# Side chains at the surface of a VapC ribonuclease

The target is a PIN domain ribonuclease of the VapC toxin family, from Cytophagales. Its binding site is largely helical, with a hydrophobic stretch bordered by charged side chains.

Target sequence: MLVDTNVIIYVLNGNRELASLIHSKYAYLSVISELELLSFPKIDKKEEFVIHSFIRDMNLIELNDIIKRETIRLRRAYSLKLPDSIVAATALYLNCPLVTADSGFSRVTELDLRLVNPV

The starting binder is a 76-residue minibinder: SSGLTVEEMKERVDSIVLNGLKAAIADYRAGMQAVAETGEGVEEKAAEVREAFHDKMQDLFDFLDKADEKIDALEQ

Here is the predicted structure of the unmutated complex.
């Protein structure tokens, strides 16, 4: 499964059900999610260490020519913002479900979408 | 003068940003590889690599946002 940034944030904030889901499955992460996690302006050294430790245990997916082509197609087809288009294109490239709390992905009918509602 | 259609401008902007993202990822990975091979100052060097990546990604997203606004204005 490909895990979106917002799910990772919930896990880092203590959501044990989502943490268990990620550890029980072969989980992928787009490099864009790594950027988003590391872009928080008030991140301290302890938080940065936790983020890196978490990302290290996941399978990070790079941009390749296939993902780039799909990103452009999805961005135009569904009017997605570029980061969302990359995430969707990565899930399609991997032929795996996308796990996210962002219901905006529902309009991408090509996705195997697994919406989560963190408590 | 350029003869680009709105569609061609969108494709060009998307391609520029995606190529820039690919380059930024490659630089990040090369930098983190070099840090892993270093025996001392690993934390400081890793932070420098991450900051460079963050700055480049911010520049690419700023470029994209400005370009999208300009292209959207042309469609009115």
């Amino acid at each position: 499964m490909l895990v979106d940034t917002n799910v990772i944030i919930y896990v880092l904030n203590g959501n044990r059900e989502l943490a268990s889901l990620i550890h029980s499955k072969y989980a992928y992460l787009s490099v864009i999610s790594e950027l988003e996690l590391l872009s928080f302006p008030k991140i301290d050294k302890k938080e940065e260490f936790v983020i890196h430790s978490f990302i290290r245990d996941m399978n990070l997916i790079e941009l390749n020519d296939i993902i780039k082509r799909e990103t452009i197609r999805l961005r135009r087809a569904y009017s997605l913002k570029l980061p969302d288009s990359i995430v969707a294109a990565t899930a399609l490239y991997l032929n795996c479900p996308l796990v996210t709390a962002d219901s905006g992905f529902s309009r991408v009918t090509e996705l195997d979408l697994r919406l989560v509602n963190p408590v | 003068s350029s003869g680009l259609t709105v569609e061609e401008m969108k494709e060009r902007v998307d391609s520029i940003v995606l190529n820039g993202l690919k380059a930024a990822i490659a630089d990040y990975r090369a930098g983190m590889q070099a840090v892993a091979e270093t025996g001392e100052g690993v934390e400081e060097k890793a932070a420098e690599v991450r900051e460079a990546f963050h700055d480049k990604m911010q520049d690419l997203f700023d470029f994209l946002d400005k370009a999208d606004e300009k292209i959207d204005a042309l469609e009115q």

Binder helix 1 runs past target Leu63, Lys68, Ile72 and Arg75, while helix 2 reaches from target Lys45 past Leu35 to Leu82. Every structure here is modelled, and every statement about binding is a prediction from that model rather than a measurement. All substitutions are in the binder, and each variant is compared with the reference, the best design up to that point.

## Helix 2 and the target's basic edge

The variant p.Asp68Glu is predicted to bind more tightly than the starting design and becomes the reference. Binder Asp68, in helix 2, forms a salt bridge with target Arg75. Glutamate keeps that bridge and also pairs with target Arg76, plausibly because its extra methylene extends the charge's reach.

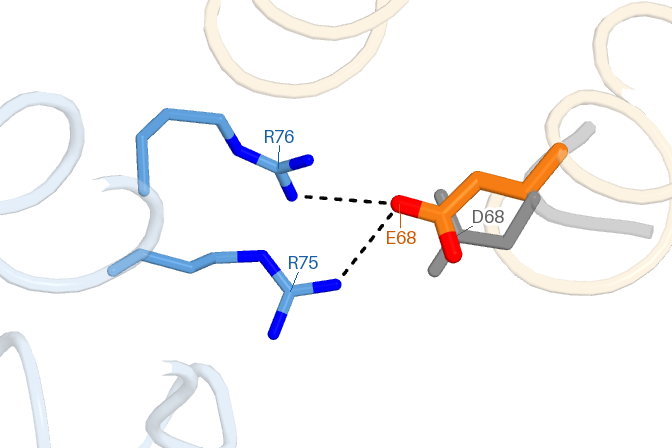
The p.Asp68Glu site by target Arg75 and Arg76, with the old binder laid onto the new pose; in close-ups the old side chain is gray, the new one orange and target residues blue. In every panel, a dashed line is a polar contact in that particular model; a bond that most other predictions lack is treated as absent in the text.

For p.Phe53Met, the predicted effect is positive, and the substitution is kept. Both side chains rest against target Leu35 from helix 2, so the contacts alone do not explain the gain. Flexible methionine may fit this surface more comfortably than a rigid ring.

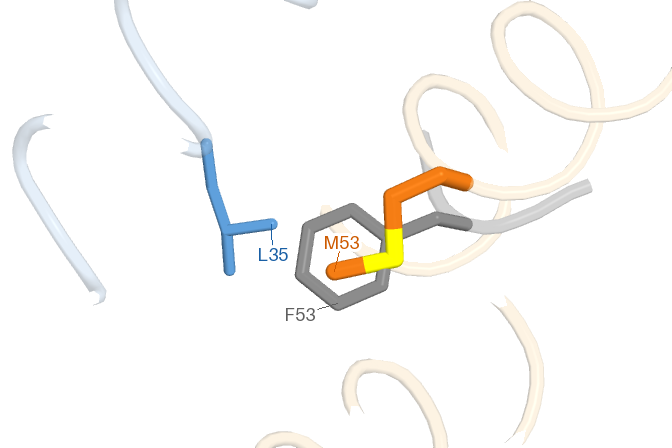
The p.Phe53Met substitution beside target Leu35.

Next, p.Asn19Asp ranks better and is carried forward. In helix 1, the asparagine's hydrogen bond to target Lys68 becomes a salt bridge, which probably suits the lysine's charge with little change in shape. Binder Ser15 also gains a hydrogen bond to that lysine, and binder Lys22 comes against target Leu63.

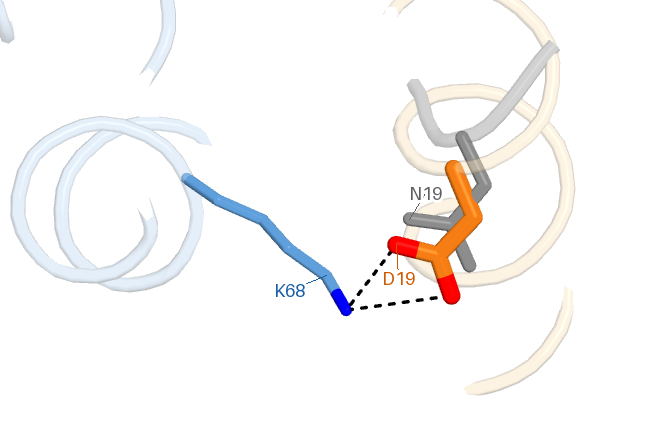
The p.Asn19Asp substitution with target Lys68.

## Helix 1 along target Lys68 to Arg76

The variant p.Leu18Lys is computed to be highly unfavorable and is discarded. Binder Leu18 nestles among target Lys68, Thr71, Ile72, Leu82 and Ile86; with lysine there, the model cannot place the binder reliably. The likely cost is burying a positive charge in a mostly nonpolar pocket next to another lysine.

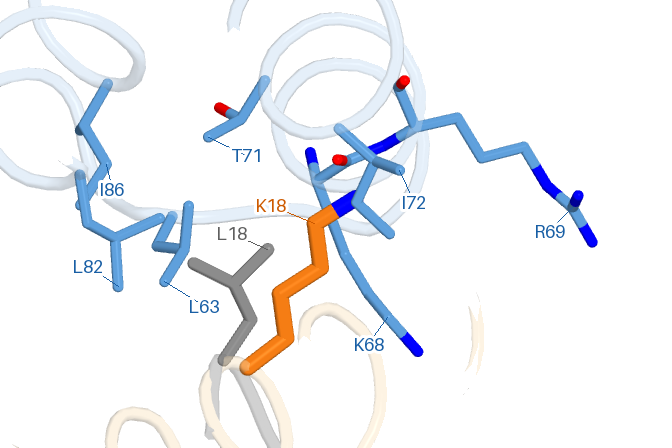
The p.Leu18Lys variant laid onto the earlier pose, among target Leu63, Lys68, Thr71, Ile72, Leu82 and Ile86.

With p.Glu7Arg, predicted binding is essentially unchanged, so the reference stands. Either side chain lies against target Arg76. That a charge reversal matters so little suggests a peripheral position whose charged tip can turn toward solvent.

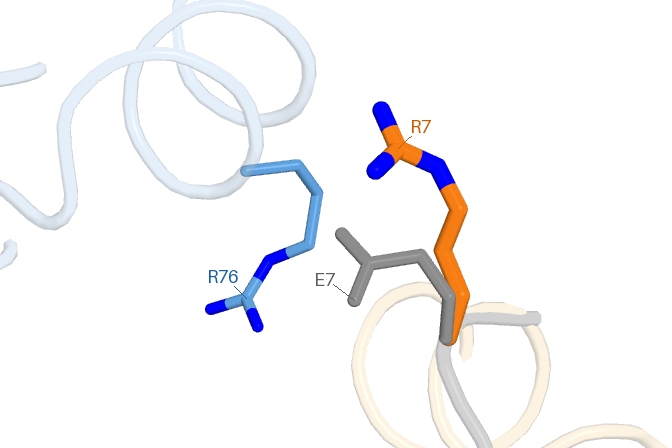
The p.Glu7Arg substitution near target Arg76.

The variant p.Lys10Gln is predicted to bind more weakly and is dropped. Binder Lys10 leans on target Arg76 despite their like charges, and glutamine keeps the contact while adding a hydrogen bond. Elsewhere, binder Tyr28 and Arg50 gain contacts, but binder Glu68 loses its bridge to Arg76, which may outweigh the local improvement.

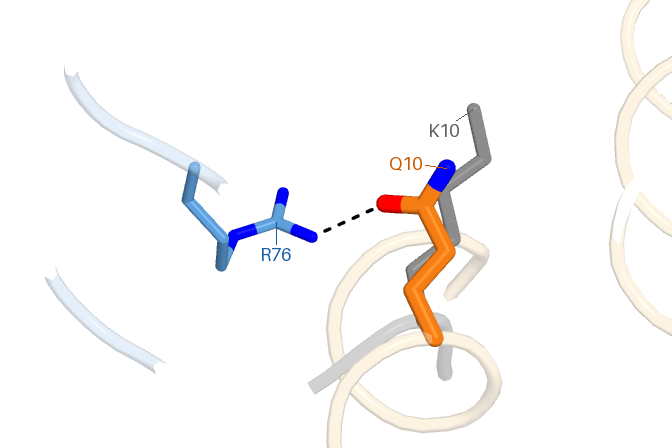
The p.Lys10Gln substitution beside target Arg76.

By the score, p.Asp14Phe is far inferior, and it is not kept. Binder Asp14 touches target Ile72 and forms salt bridges with Arg75 and Arg76. Phenylalanine trades those bridges for packing against target Thr71, Ile72, Arg75 and Leu82, while binder Glu7 and Glu11 pair with Arg76. The ring may be too bulky for this spot beside the arginines.

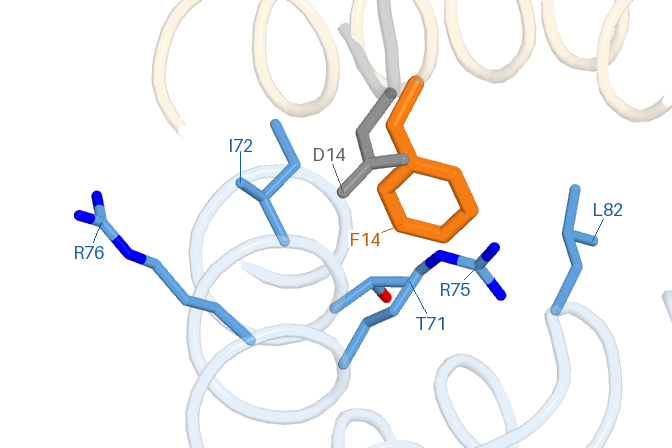
The p.Asp14Phe substitution among target Thr71, Ile72, Arg75, Arg76 and Leu82.

The variant p.Leu18Phe ranks about level with the reference, which stays. The ring retains target Lys68, Thr71 and Ile86, and exchanges Ile72 and Leu82 for Leu63 and Ile67. Taken with the lysine result, this suggests that the pocket needs hydrophobic character but allows some latitude in shape.

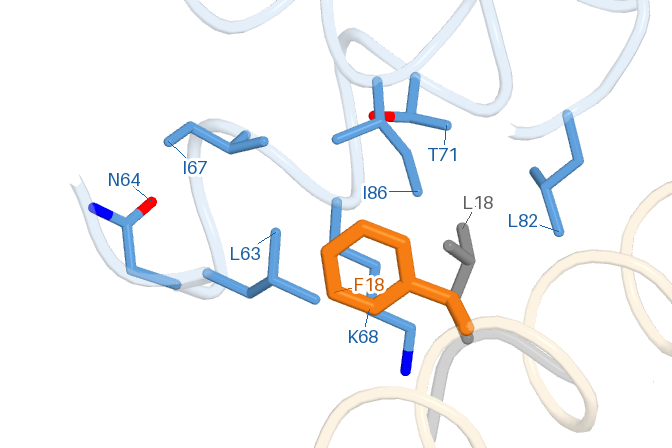
The p.Leu18Phe substitution with target Leu63, Ile67, Lys68, Thr71, Leu82 and Ile86.

For p.Lys10Trp, the predicted effect is strongly negative, and lysine stays. Tryptophan still lies against target Arg76, without the like-charge pairing. However, binder Glu11 loses that arginine, and binder Lys22 loses target Leu63 and its salt bridge with Asp65. The large ring may shift how helix 1 sits.

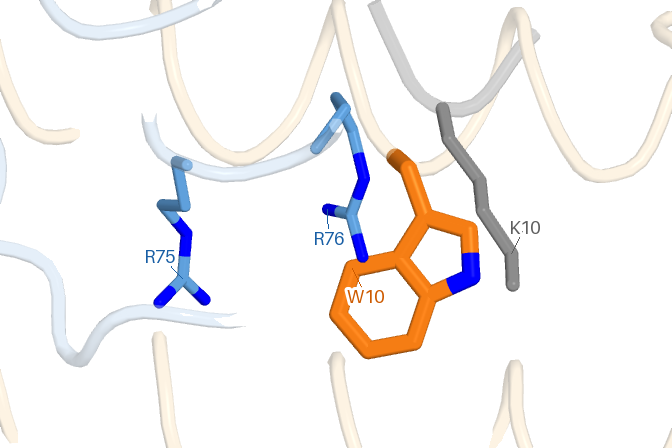
The p.Lys10Trp substitution near target Arg75 and Arg76.

The combination p.Glu11Gln + p.Asp19Phe + p.Leu21Met ranks far worse and is set aside. Binder Gln11 keeps the glutamate's contacts with target Ile72 and Arg76, and Met21 meets target Ile86 instead of Leu63. Phe19 has no lasting partner, so the bridge to target Lys68 disappears, as does binder Ser15's hydrogen bond. That loss is a plausible cause, but the substitutions cannot be separated.

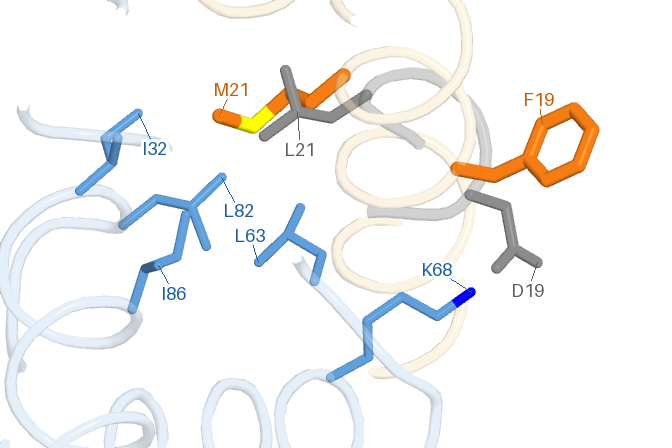
The p.Asp19Phe and p.Leu21Met substitutions with target Ile32, Leu63, Lys68, Leu82 and Ile86.

The variant p.Lys10Ile is predicted to bind much more weakly and is rejected. The shorter, branched side chain makes no sustained contact with the target. Binder Glu68 loses its bridge to target Arg76, and binder Lys22 loses target Leu63 and Asp65. Lysine's long, flexible chain may help arrange this region despite its charge.

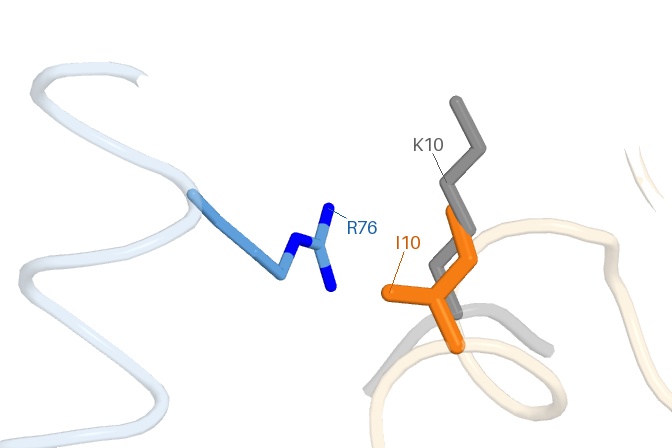
The p.Lys10Ile substitution near target Arg76.

## The hydrophobic stretch and its margins

The substitution p.Phe61Leu is computed to be neutral and is not adopted. In helix 2, phenylalanine covers target Leu82 and Pro83, whereas leucine reaches only Leu82. A smaller hydrophobic side chain apparently suffices.

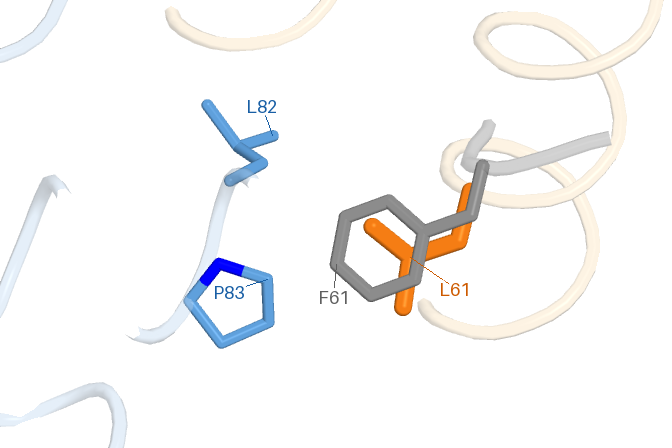
The p.Phe61Leu substitution by target Leu82 and Pro83.

The variant p.Lys10Glu + p.Val17Ala + p.Lys22Arg is far inferior by the score, leaving the reference in place. Binder Glu10 only grazes target Arg76, despite their opposite charges, and binder Glu68 loses its bridge there. Binder position 17 brushes target Leu82 as either valine or alanine. Binder Arg22 keeps the bridge to target Asp65 and hydrogen-bonds to the Leu63 backbone, but brings positive charge near Lys68. The result fits the earlier losses at position 10 without isolating a cause.

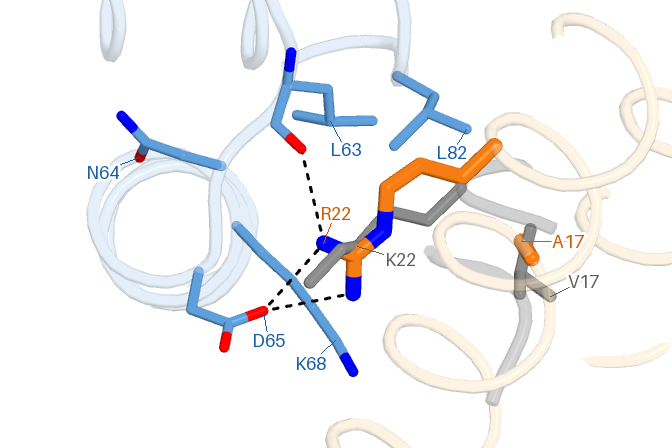
The p.Val17Ala and p.Lys22Arg substitutions with target Leu63, Asp65, Lys68 and Leu82.

For p.Tyr28Glu, the predicted effect is strongly negative, so tyrosine remains. In helix 1, its ring lies over target Leu35 and Leu38; with glutamate, no trustworthy arrangement of the complex emerges. A carboxylate is probably a poor cover for these leucines, especially near target Glu34.

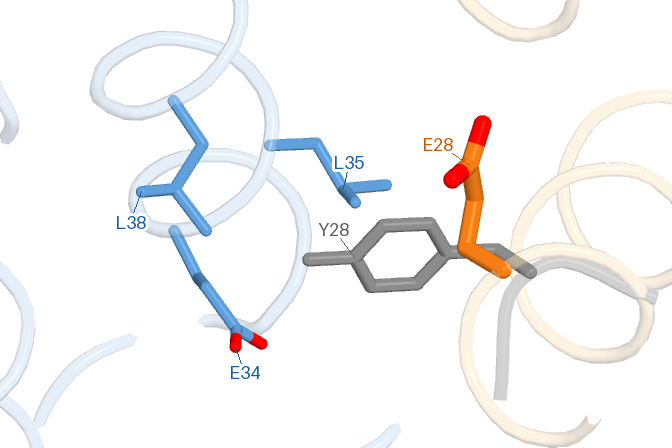
The p.Tyr28Glu variant laid onto the earlier pose, by target Glu34, Leu35 and Leu38.

The combination p.Asp14Asn + p.Lys22Arg + p.Leu64Ile ranks far worse and is discarded. It removes binder Asp14's charge beside target Arg75 and Arg76, enlarges the side chain by target Asp65, and alters the helix 2 residue touching target Leu82. The modelled placement is too uncertain to give new contacts, and no single substitution can be blamed.

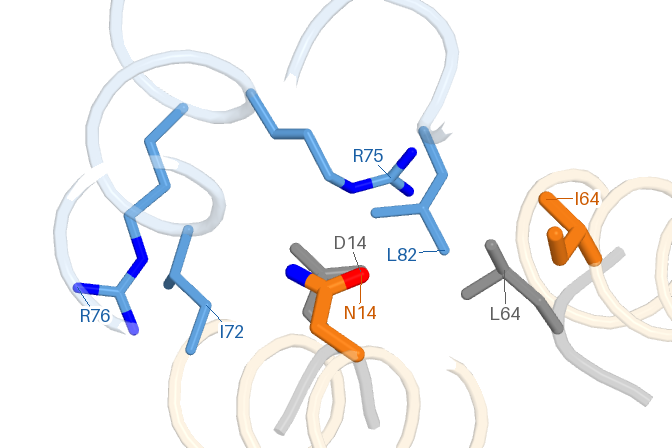
The p.Asp14Asn and p.Leu64Ile substitutions with target Ile72, Arg75, Arg76 and Leu82.

## Polar contacts and outlying positions

The variant p.Lys22Ser + p.Ala24Val + p.Lys70Ala is predicted to bind more tightly and becomes the reference. Binder Ser22 gives up the lysine's contacts with target Leu63 and Asp65 and hydrogen-bonds to target Lys68, which binder Ser15 releases. Binder positions 24 and 70 have no persistent target contact before or after. In helix 2, Met53 gains target Leu38, and His54 bonds to the backbone of target Ser39. Less positive charge near Lys68 may help, but the gain belongs to the substitutions together.

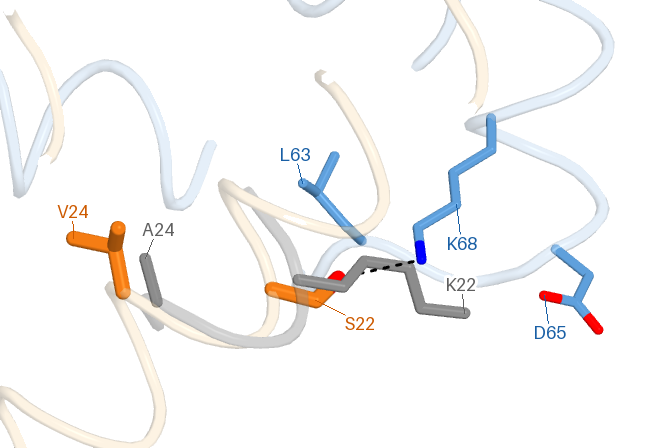
The p.Lys22Ser and p.Ala24Val substitutions with target Leu63, Asp65 and Lys68.

With p.Asp14Thr, predicted binding hardly changes, and aspartate is retained. Threonine keeps the contact with target Ile72 but loses the bridges to Arg75 and Arg76, while binder Glu7 pairs with Arg76 and binder Leu64 meets Arg75. The bridges thus seem dispensable in this setting, which supports bulk as the problem with phenylalanine.

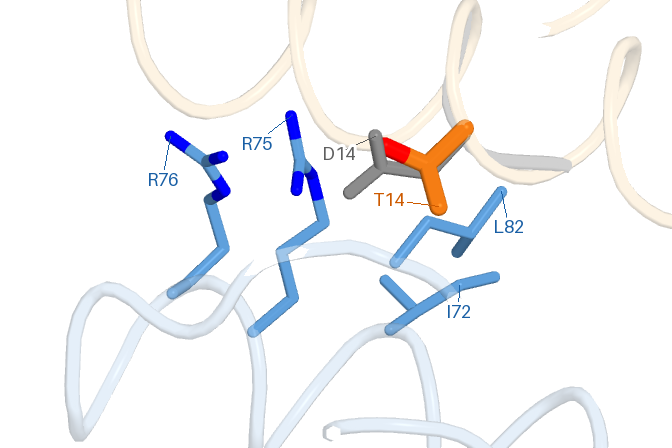
The p.Asp14Thr substitution among target Ile72, Arg75, Arg76 and Leu82.

The variant p.Glu51Gln ranks about the same, and the reference holds. Neither side chain at this helix 2 position engages the target consistently, so removing the charge probably has little to disturb.

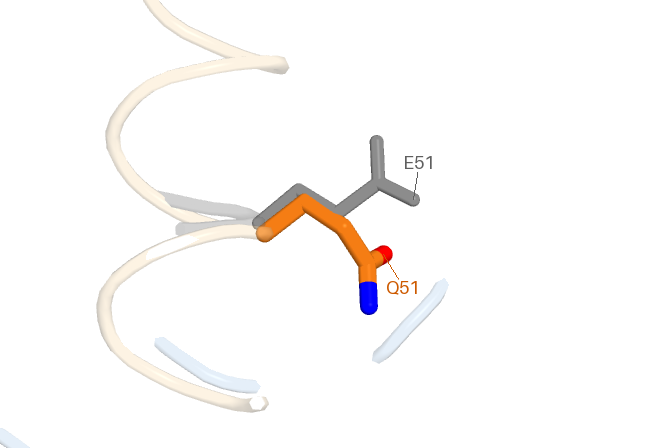
The p.Glu51Gln substitution, with no target residue close enough to draw.

## The interface as a whole

The best design carries p.Asn19Asp + p.Lys22Ser + p.Ala24Val + p.Phe53Met + p.Asp68Glu + p.Lys70Ala. It ranks far better than the start, and its interface is modelled with confidence.

Final sequence: SSGLTVEEMKERVDSIVLDGLSAVIADYRAGMQAVAETGEGVEEKAAEVREAMHDKMQDLFDFLDKAEEAIDALEQ

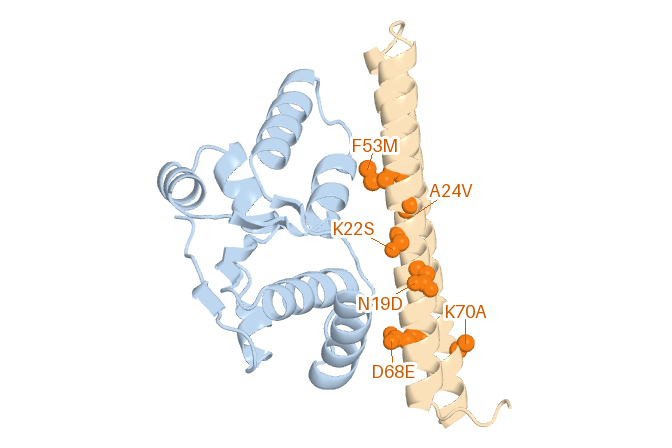
The whole final complex, with the target pale blue, the binder pale orange and side chains that differ from the start as orange spheres.

The predictions favor a hydrophobic center. Binder position 18 takes leucine or phenylalanine in the pocket by target Thr71 and Ile86. Binder Tyr28 and Met53 cover the patch around target Leu35 and Leu38, and position 61 accepts phenylalanine or leucine near target Leu82.

At the basic edge, they favor binder Asp19 against target Lys68 and binder Glu68 spanning target Arg75 and Arg76. Position 14 suits a small polar residue, either aspartate or threonine. Ser22 is supported only together with Val24 and Ala70, while positions 7 and 51 tolerate the changes tried.

The predictions argue against lysine at binder position 18, glutamate at 28 and a bulky ring at 14. They also favor leaving binder Lys10 in place: although it sits beside target Arg76, every variant that replaces it ranks worse.